# Side-chain swaps in a minibinder against an SH3b domain-containing protein

The binder covers a surface of largely nonpolar strands, bordered by loops, on an SH3b domain-containing protein from Pseudomonadota. One strand offers an exposed edge for backbone hydrogen bonding.

Target sequence: MSGIPNLRIPRPAPLFLGSLLLLGNPAANALDFRTTSRPALLYTAPSNTAGKVAIAGSGLPLEVVVDTENWAKVRDHSGRLAWIEKAALGGSRNVVVKAETSLVRTQPRPDAEVAFRVARGVLLGVTGEPDAYGWLPVKHADGMAGWLPLHEVWGR

Starting minibinder, 65 residues: MIPPPSSKDIKFEVKLIIEYMGDPSEEEEKELEKVIIEFFEENHTGHIPLPELLKKFKRRKKRKR

Co-folded model of the target and the binder:
Amino acid sequence: MSGIPNLRIPRPAPLFLGSLLLLGNPAANALDFRTTSRPALLYTAPSNTAGKVAIAGSGLPLEVVVDTENWAKVRDHSGRLAWIEKAALGGSRNVVVKAETSLVRTQPRPDAEVAFRVARGVLLGVTGEPDAYGWLPVKHADGMAGWLPLHEVWGR
Amino acid sequence: MIPPPSSKDIKFEVKLIIEYMGDPSEEEEKELEKVIIEFFEENHTGHIPLPELLKKFKRRKKRKR
């Protein structure tokens, strides 16, 4: 706790190690990203008789903005909104490159060698959590792997 | 770069297009697979707008006469 408590005054507890495990809270406002596990129709409404507007390809990250029993309203990386059957959401986590060009590096450092380059719109599989400096471990479908800055992607 | 759709994904995409356009012939199904591949190669996207895809399909059918 800081020296000035701003909530109900907790009684001090003797903590032998100073284990402030409370500092490990995950982000409270993380967006609900899911990934298509197969190609799926996108609809104008949460009904299989509604208008069909597009196909979302397999492995596409989508932000769930409305979650119902059988349908999700989703936003894609371009801001398009549509309805999708939830049965199609369950793929492994991917991200979409939103930077014009992103350099995927062999180590999570800006001075590391470039393993490969990716353009805006490219899908990459997420293979772990970002590090403390915002480097995300990723893998391309062709098997090449590396690290890129978390803020250059969408879908995590 | 952007990976192409797998053969499995292309076949599944054809099934979804059939739900949109009605029952095509077996020849039309094969042609739809080719149109999906062409669309991906031209656009490199995981989002396929159905009206544009059908327009491309109809143009392709006209050229095969």

All structures and binding outcomes here are computed predictions, and none comes from a measurement.

Binder residues Gly46, Ile48 and Leu50, in and around a short strand, pair through their backbones with target Gly57, Ile55 and Val53, respectively. The binder's first helix lies across target Pro39, Leu41 and Ile55, and its N-terminal loop reaches target Val122 and His140. Below, residues belong to the binder unless marked as the target's.

## p.Ile48Ser

What p.Ile48Ser does to predicted binding, relative to the starting design, is reduce it sharply. Ile48 pairs with target Ile55, whereas the serine candidate cannot be placed reliably on the target. Serine has the same backbone groups, so the likely loss is the hydrophobic bulk that holds the strand in position. Ile48 stays.

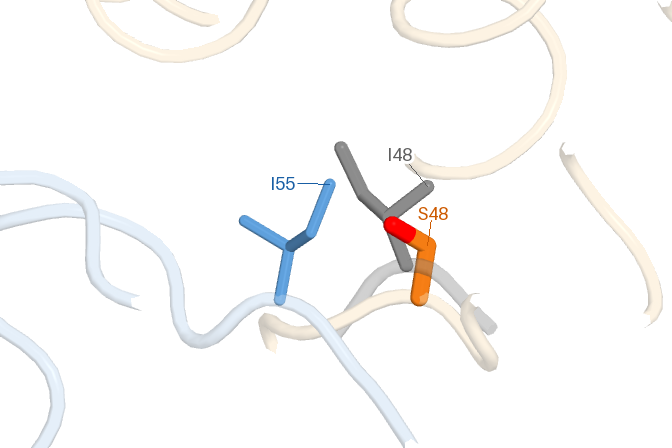
Binder swap p.Ile48Ser beside target Ile55, with the old side chain gray, the new one orange and the target blue. Only one of the repeated predictions is pictured each time, with dashes for its possible hydrogen bonds; the description keeps to bonds found in a majority of the models.

## p.Ile2Phe, p.Phe12Trp and p.Leu16Ile

When these three swaps are modeled, the complex is destabilized. Originally, Ile2 meets target Gly121 and Val122, Phe12 meets target Arg38 and Pro39, and Leu16 spans target Pro39, Ala40, Leu41 and Ile55. No dependable bound arrangement emerges afterward. Larger rings or a β-branched residue in the helix could disturb the fit, and all three swaps are dropped.

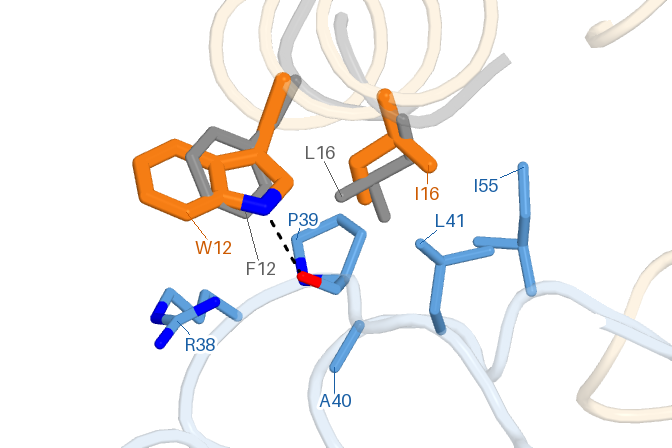
Swaps p.Leu16Ile and p.Phe12Trp with target Arg38, Pro39, Ala40, Leu41 and Ile55.

## p.Gly46Pro

Under p.Gly46Pro, predicted affinity moves sharply upward. This loop residue, just before the strand, keeps its backbone hydrogen bond to target Gly57 and now also rests against target Gly57, Leu60 and Leu123. Elsewhere, Asp9 gains a hydrogen bond to target Ser58, and His44 settles onto target Gly121 and Val122.

Proline probably helps both by covering a nonpolar patch that glycine leaves bare and by restricting a flexible backbone. This candidate becomes the best design so far.

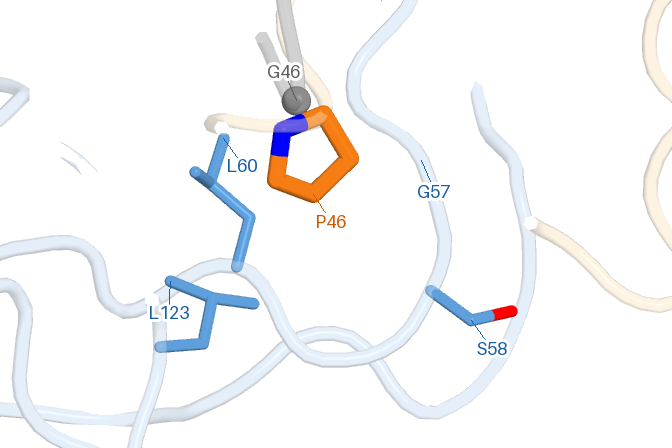
Swap p.Gly46Pro with target Gly57, Ser58, Leu60 and Leu123.

## p.His44Lys

The computed verdict on p.His44Lys is detrimental. In the loop, lysine keeps contact with target Gly121 but trades target Val122 for Ala119, and Ile2 also loses target Val122. A flexible, charged chain may cover that nonpolar spot less well than a compact ring. His44 is retained.

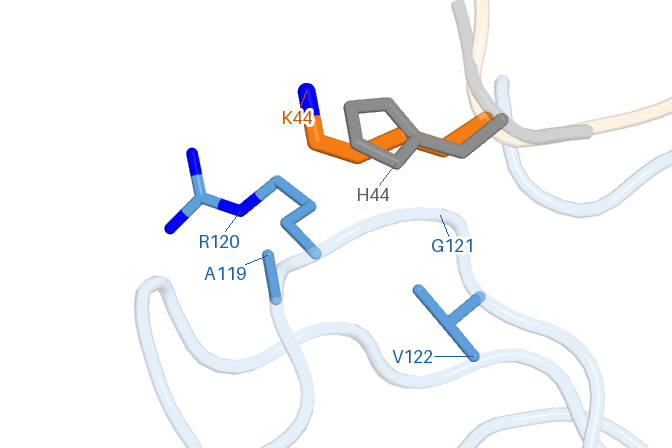
Swap p.His44Lys with target Ala119, Arg120, Gly121 and Val122.

## p.Tyr20Leu, p.Glu29Ile and p.His47Leu

The joint effect of these swaps on predicted binding is neutral. Position 20 still meets target Lys52, and position 29, in the second helix, has no lasting target contact either way. Leu47 gives up histidine's hydrogen bond to target Arg80 and contact with target Ala54, but reaches target Asp76 and His77. Leu16 and Glu19 lose target Ile55 and Leu41, respectively. Gains may offset losses, and the set is not adopted.

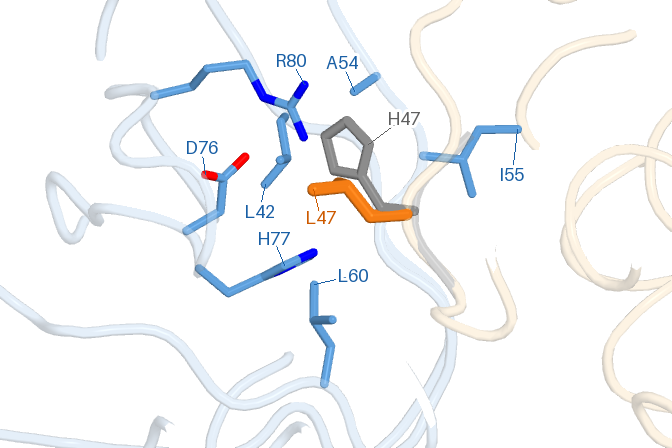
Swap p.His47Leu with target Ala54, Leu60, Asp76, His77 and Arg80.

## p.Ile2Arg, p.Pro3Gln and p.Phe12Glu

This candidate is predicted to bind the target better. Arg2 leaves target Val122 and only grazes target His140 and Asp142, while Gln3 keeps the contact with target Ala141. Glu12 remains on target Pro39 but no longer lies against target Arg38. Met1 exchanges its hydrogen bond to target His140 for contacts with target Phe116 and Asp142.

Polar side chains may suit these peripheral sites near charged target residues, although no salt bridge appears and no single swap can be credited. All three are carried forward.

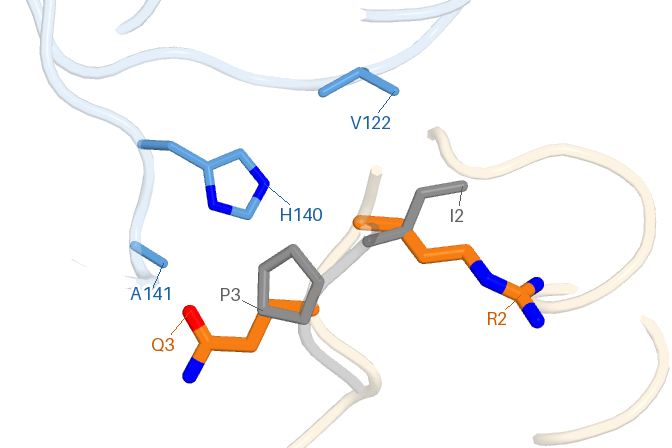
Swaps p.Pro3Gln and p.Ile2Arg with target Val122, His140 and Ala141.

## p.Glu12Asp, p.His47Tyr and p.Leu50Ile

Relative to the best design so far, these swaps greatly reduce predicted binding. Asp12 still meets target Pro39, and Tyr47 keeps the hydrogen bond to target Arg80 while adding target Leu42. Ile50 retains leucine's contacts along target Lys52 to Ile55, and the N-terminus rearranges. These contacts do not explain so large a loss, though β-branching may fit poorly at position 50, where the third helix begins. The candidate is discarded.

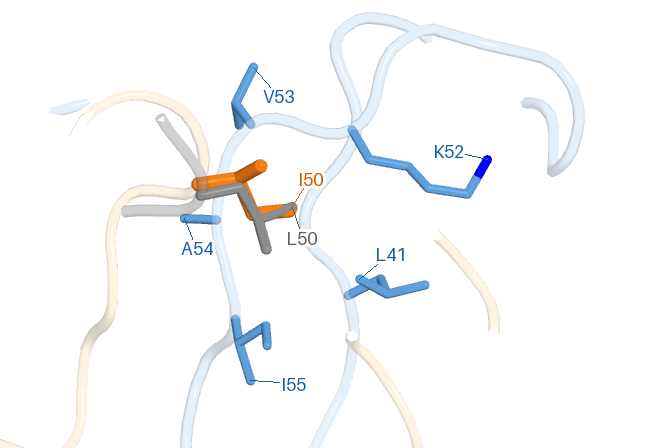
Swap p.Leu50Ile with target Leu41 and Lys52 to Ile55.

## p.Ile17Ala

When p.Ile17Ala is modeled, the complex is stabilized. Isoleucine in the first helix presses on target Ile55, which alanine only brushes. Less contact does not itself explain a gain, but alanine favors helices and may ease crowding where helix and strand converge on the same target residue. Ala17 joins the best design so far.

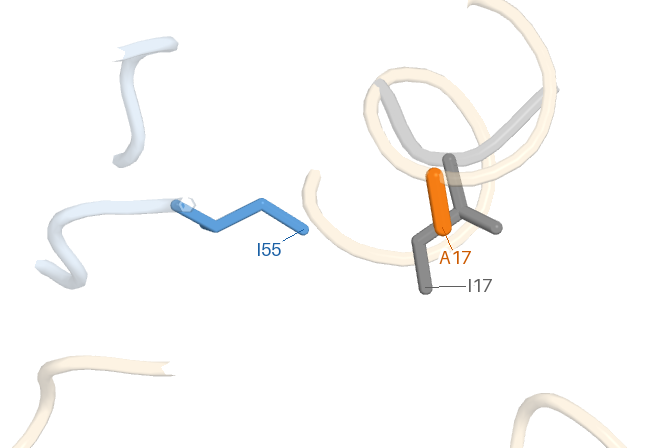
Swap p.Ile17Ala beside target Ile55.

## p.Arg2Lys, p.His47Phe and p.Pro49Tyr

Under these swaps, expected affinity hardly moves. Positions 2 and 49 remain at the fringe of the interface. Phe47 cannot hydrogen-bond to target Arg80 but still lies against it, adding target Leu42, Asp76 and His77 while leaving target Leu60. Broader packing may compensate for that bond and for another lost between Asp9 and target Ser58. None of the swaps is kept.

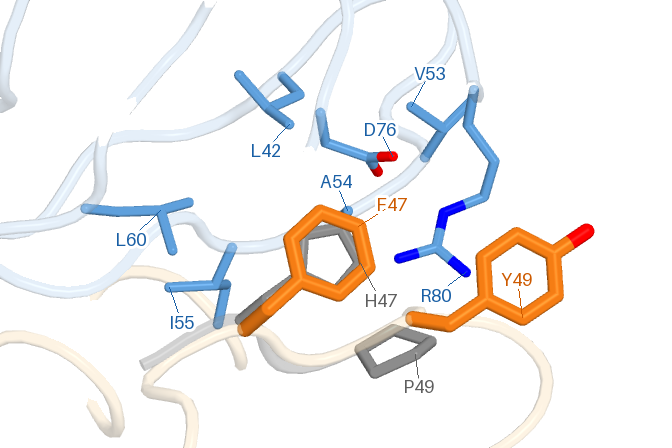
Swaps p.His47Phe and p.Pro49Tyr with target Leu42, Val53, Ala54, Asp76 and Arg80.

## p.Pro46Val, p.Pro49Asp and p.Leu50Ile

The computed verdict on this combination is strongly detrimental. Beforehand, Pro46 covers target Leu60 and Leu123, Pro49 skims target Val53 and Ala54, and Leu50 pairs with target Val53. The candidate has no trustworthy placement, so its contacts cannot be read. Altering both ends of the strand may undermine its alignment. The swaps are rejected.

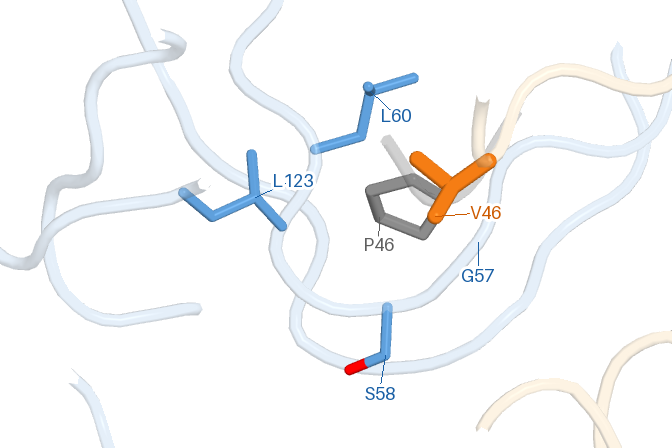
Swap p.Pro46Val with target Gly57, Ser58, Leu60 and Leu123.

## p.His44Asn

The predicted effect of p.His44Asn on binding is neutral. Asparagine preserves the contacts with target Gly121 and Val122 and adds a hydrogen bond to the backbone of target Arg120. Taken with the lysine result, this suggests that covering target Val122 matters more than an extra polar link. His44 stays.

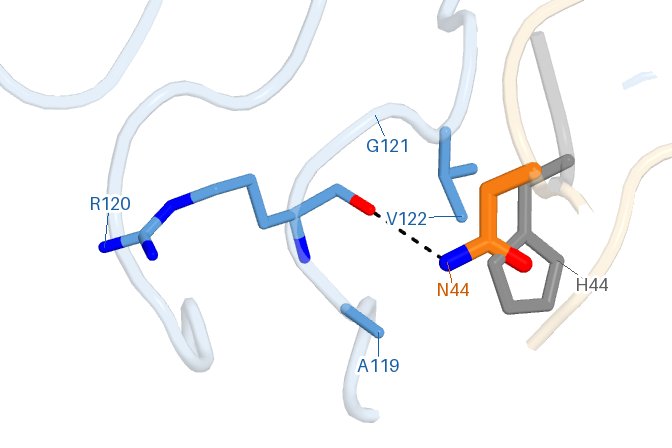
Swap p.His44Asn with target Ala119, Arg120, Gly121 and Val122.

## p.Glu19Gly, p.Ile48Val and p.Leu50Ile

This candidate is predicted to bind far worse. Gly19 loses glutamate's contact with target Leu41. Val48 and Ile50 maintain backbone pairing, but position 50 no longer reaches target Ile55, and Asp9 separates from target Pro39 and Ser58. Glycine may loosen the helix while the other swaps thin the nonpolar packing, so strand pairing alone seems insufficient. The set is dropped.

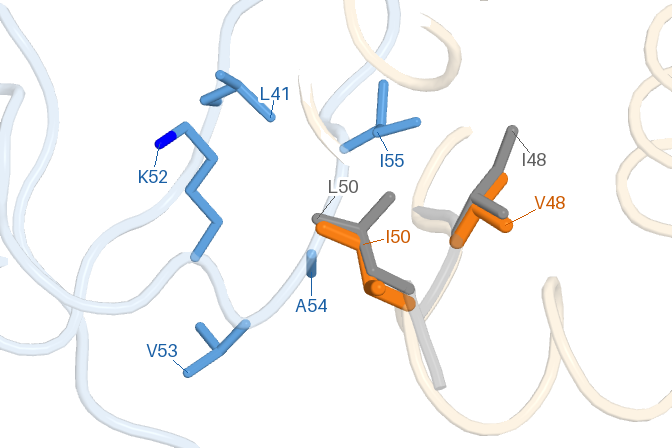
Swaps p.Leu50Ile and p.Ile48Val with target Leu41 and Lys52 to Ile55.

## p.Glu13Met

What p.Glu13Met does to predicted binding is essentially nothing. From the first helix, methionine keeps the contact with target Pro39 and adds target Ile55. Leu16 and Leu50 already cover that residue, which may leave little to gain. Glu13 is retained.

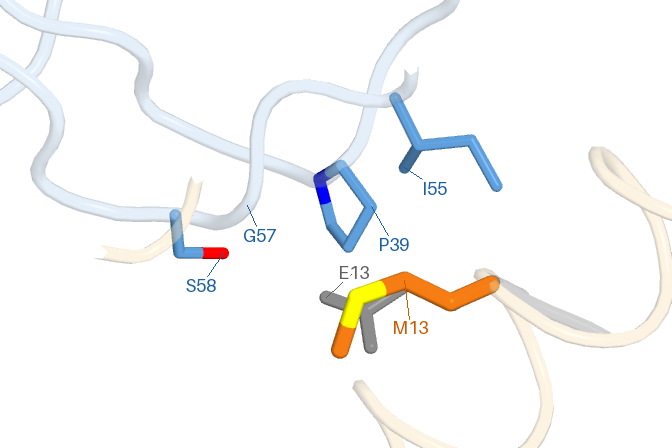
Swap p.Glu13Met with target Pro39, Ile55, Gly57 and Ser58.

## p.Arg2Gly, p.Glu13Arg and p.Pro49Val

When these swaps are modeled, the complex is greatly destabilized. Gly2 and Val49 touch the target only lightly, like their predecessors, and Arg13 stays on target Pro39. His47 loses target Ala54 but gains a hydrogen bond to target Asp76. Such modest shifts do not account for the drop, to which added flexibility or the charge reversal might contribute. Nothing is carried forward.

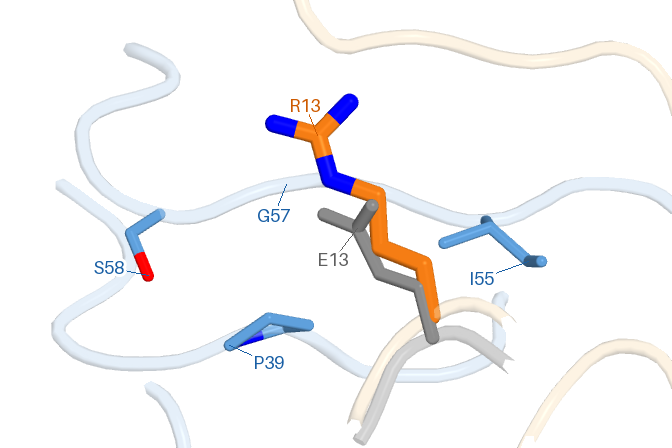
Swap p.Glu13Arg with target Pro39, Ile55, Gly57 and Ser58.

## p.Pro49Asp

Under p.Pro49Asp, computed affinity stays level. Both residues merely skim target Val53 and Ala54, and His47 loses its hydrogen bond to target Arg80 at no evident cost. This tolerance points toward p.Pro46Val, p.Leu50Ile or a combined effect as the source of the earlier loss involving Asp49. Pro49 stays.

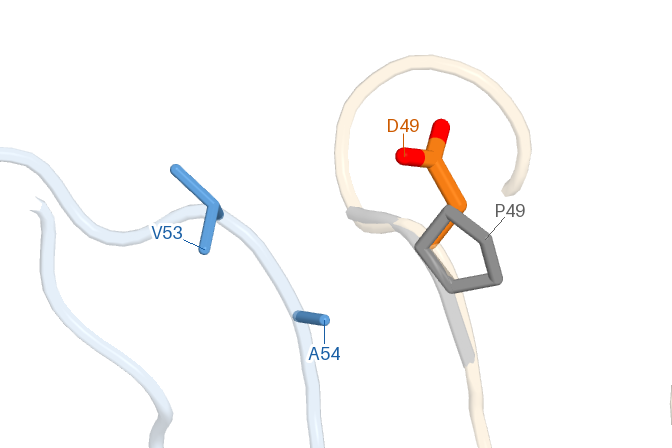
Swap p.Pro49Asp with target Val53 and Ala54.

## p.Ile48Met

The modeled verdict on p.Ile48Met is inconsequential. Methionine preserves backbone pairing with target Ile55 and adds packing against it. Compared with serine, it suggests that this strand position needs hydrophobic bulk but not β-branching. The swap is not adopted.

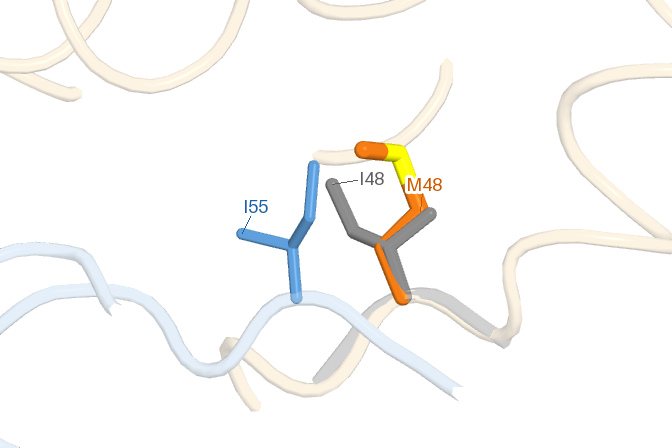
Swap p.Ile48Met beside target Ile55.

## p.Ile48Phe

The effect of p.Ile48Phe on predicted binding is neutral. Phenylalanine also pairs with and leans on target Ile55. Met1 and His47 gain hydrogen bonds to target Arg117 and Asp76, respectively, while Asp9 loses its bond to target Ser58. The site appears to accommodate a ring without benefiting from it, and Ile48 remains.

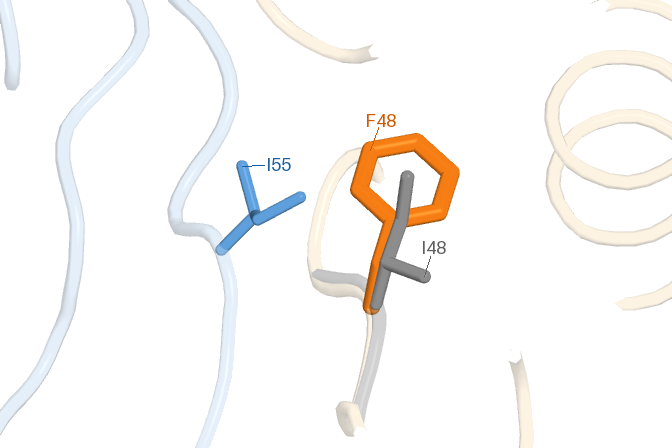
Swap p.Ile48Phe beside target Ile55.

## p.Leu53Met

The p.Leu53Met candidate is expected to bind about as well as the best design so far. Leu53, in the binder's third helix, only grazes target Ile55, and methionine makes no persistent contact, so there is probably little to lose. Leucine is kept.

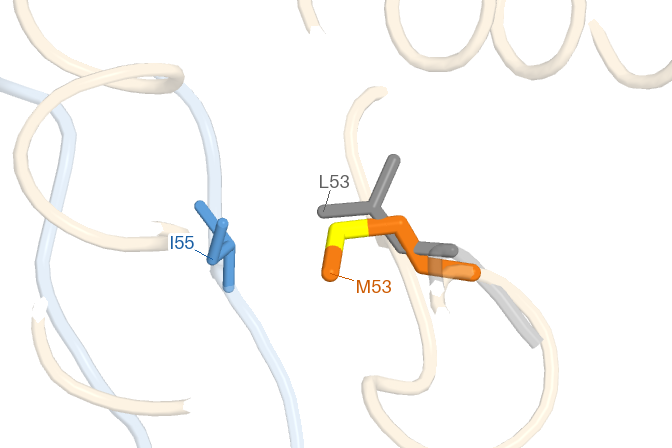
Swap p.Leu53Met with target Ile55.

## p.Glu19Tyr, p.Tyr20Glu and p.Ile48Met

Together, these swaps reduce predicted binding. Position 19 moves from target Leu41 to target Lys52, while Glu20 stays against that lysine with no evident salt bridge. Met48 behaves as it does alone, where it is neutral, which implicates the helix swaps, perhaps through uncovering target Leu41. The candidate is set aside.

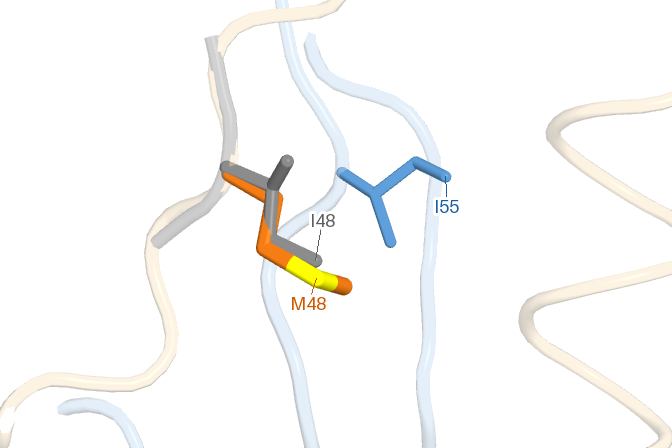
Swap p.Ile48Met next to target Ile55.

## The best design overall

The best design is the p.Ile17Ala candidate, which also carries p.Ile2Arg, p.Pro3Gln, p.Phe12Glu and p.Gly46Pro. It is predicted to bind far better than the start, and its interface is modeled with confidence.

Final sequence: MRQPPSSKDIKEEVKLAIEYMGDPSEEEEKELEKVIIEFFEENHTPHIPLPELLKKFKRRKKRKR

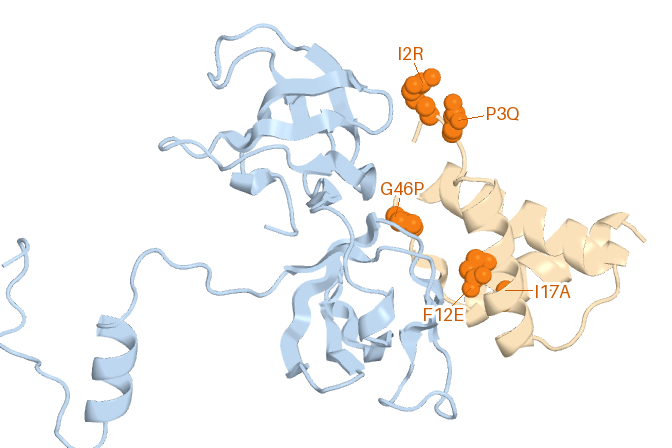
The final complex, with the target pale blue, the binder pale orange and side chains that differ from the start as orange spheres.

## What this target wants from a binder

The predictions favor backbone pairing from binder positions 46, 48 and 50 to target Gly57, Ile55 and Val53, supported by nonpolar side chains. Proline at 46, over target Leu60 and Leu123, gives the largest gain. Position 48 needs a sizable hydrophobic residue, with isoleucine, methionine and phenylalanine about equal. Leucine is the safer choice at 50: every candidate with isoleucine there fares far worse, although that swap never appears alone.

Nearby, histidine or asparagine at 44 covers target Gly121 and Val122, and Thr45 hydrogen-bonds to the backbone of target Gly121. Position 49 accepts aspartate, and the bond from His47 to target Arg80 appears dispensable. In the first helix, the favored arrangement has Leu16 on the nonpolar patch, Asp9 at target Ser58, Glu19 on target Leu41, Tyr20 on target Lys52 and a small alanine at 17. Polar residues at 2, 3 and 12 are favored as a group.

The predictions argue against serine at 48 and lysine at 44 and, less directly, against replacing Pro46, Leu50 or Glu19. Extra packing on target Ile55 from positions 13 or 48 brings no predicted benefit.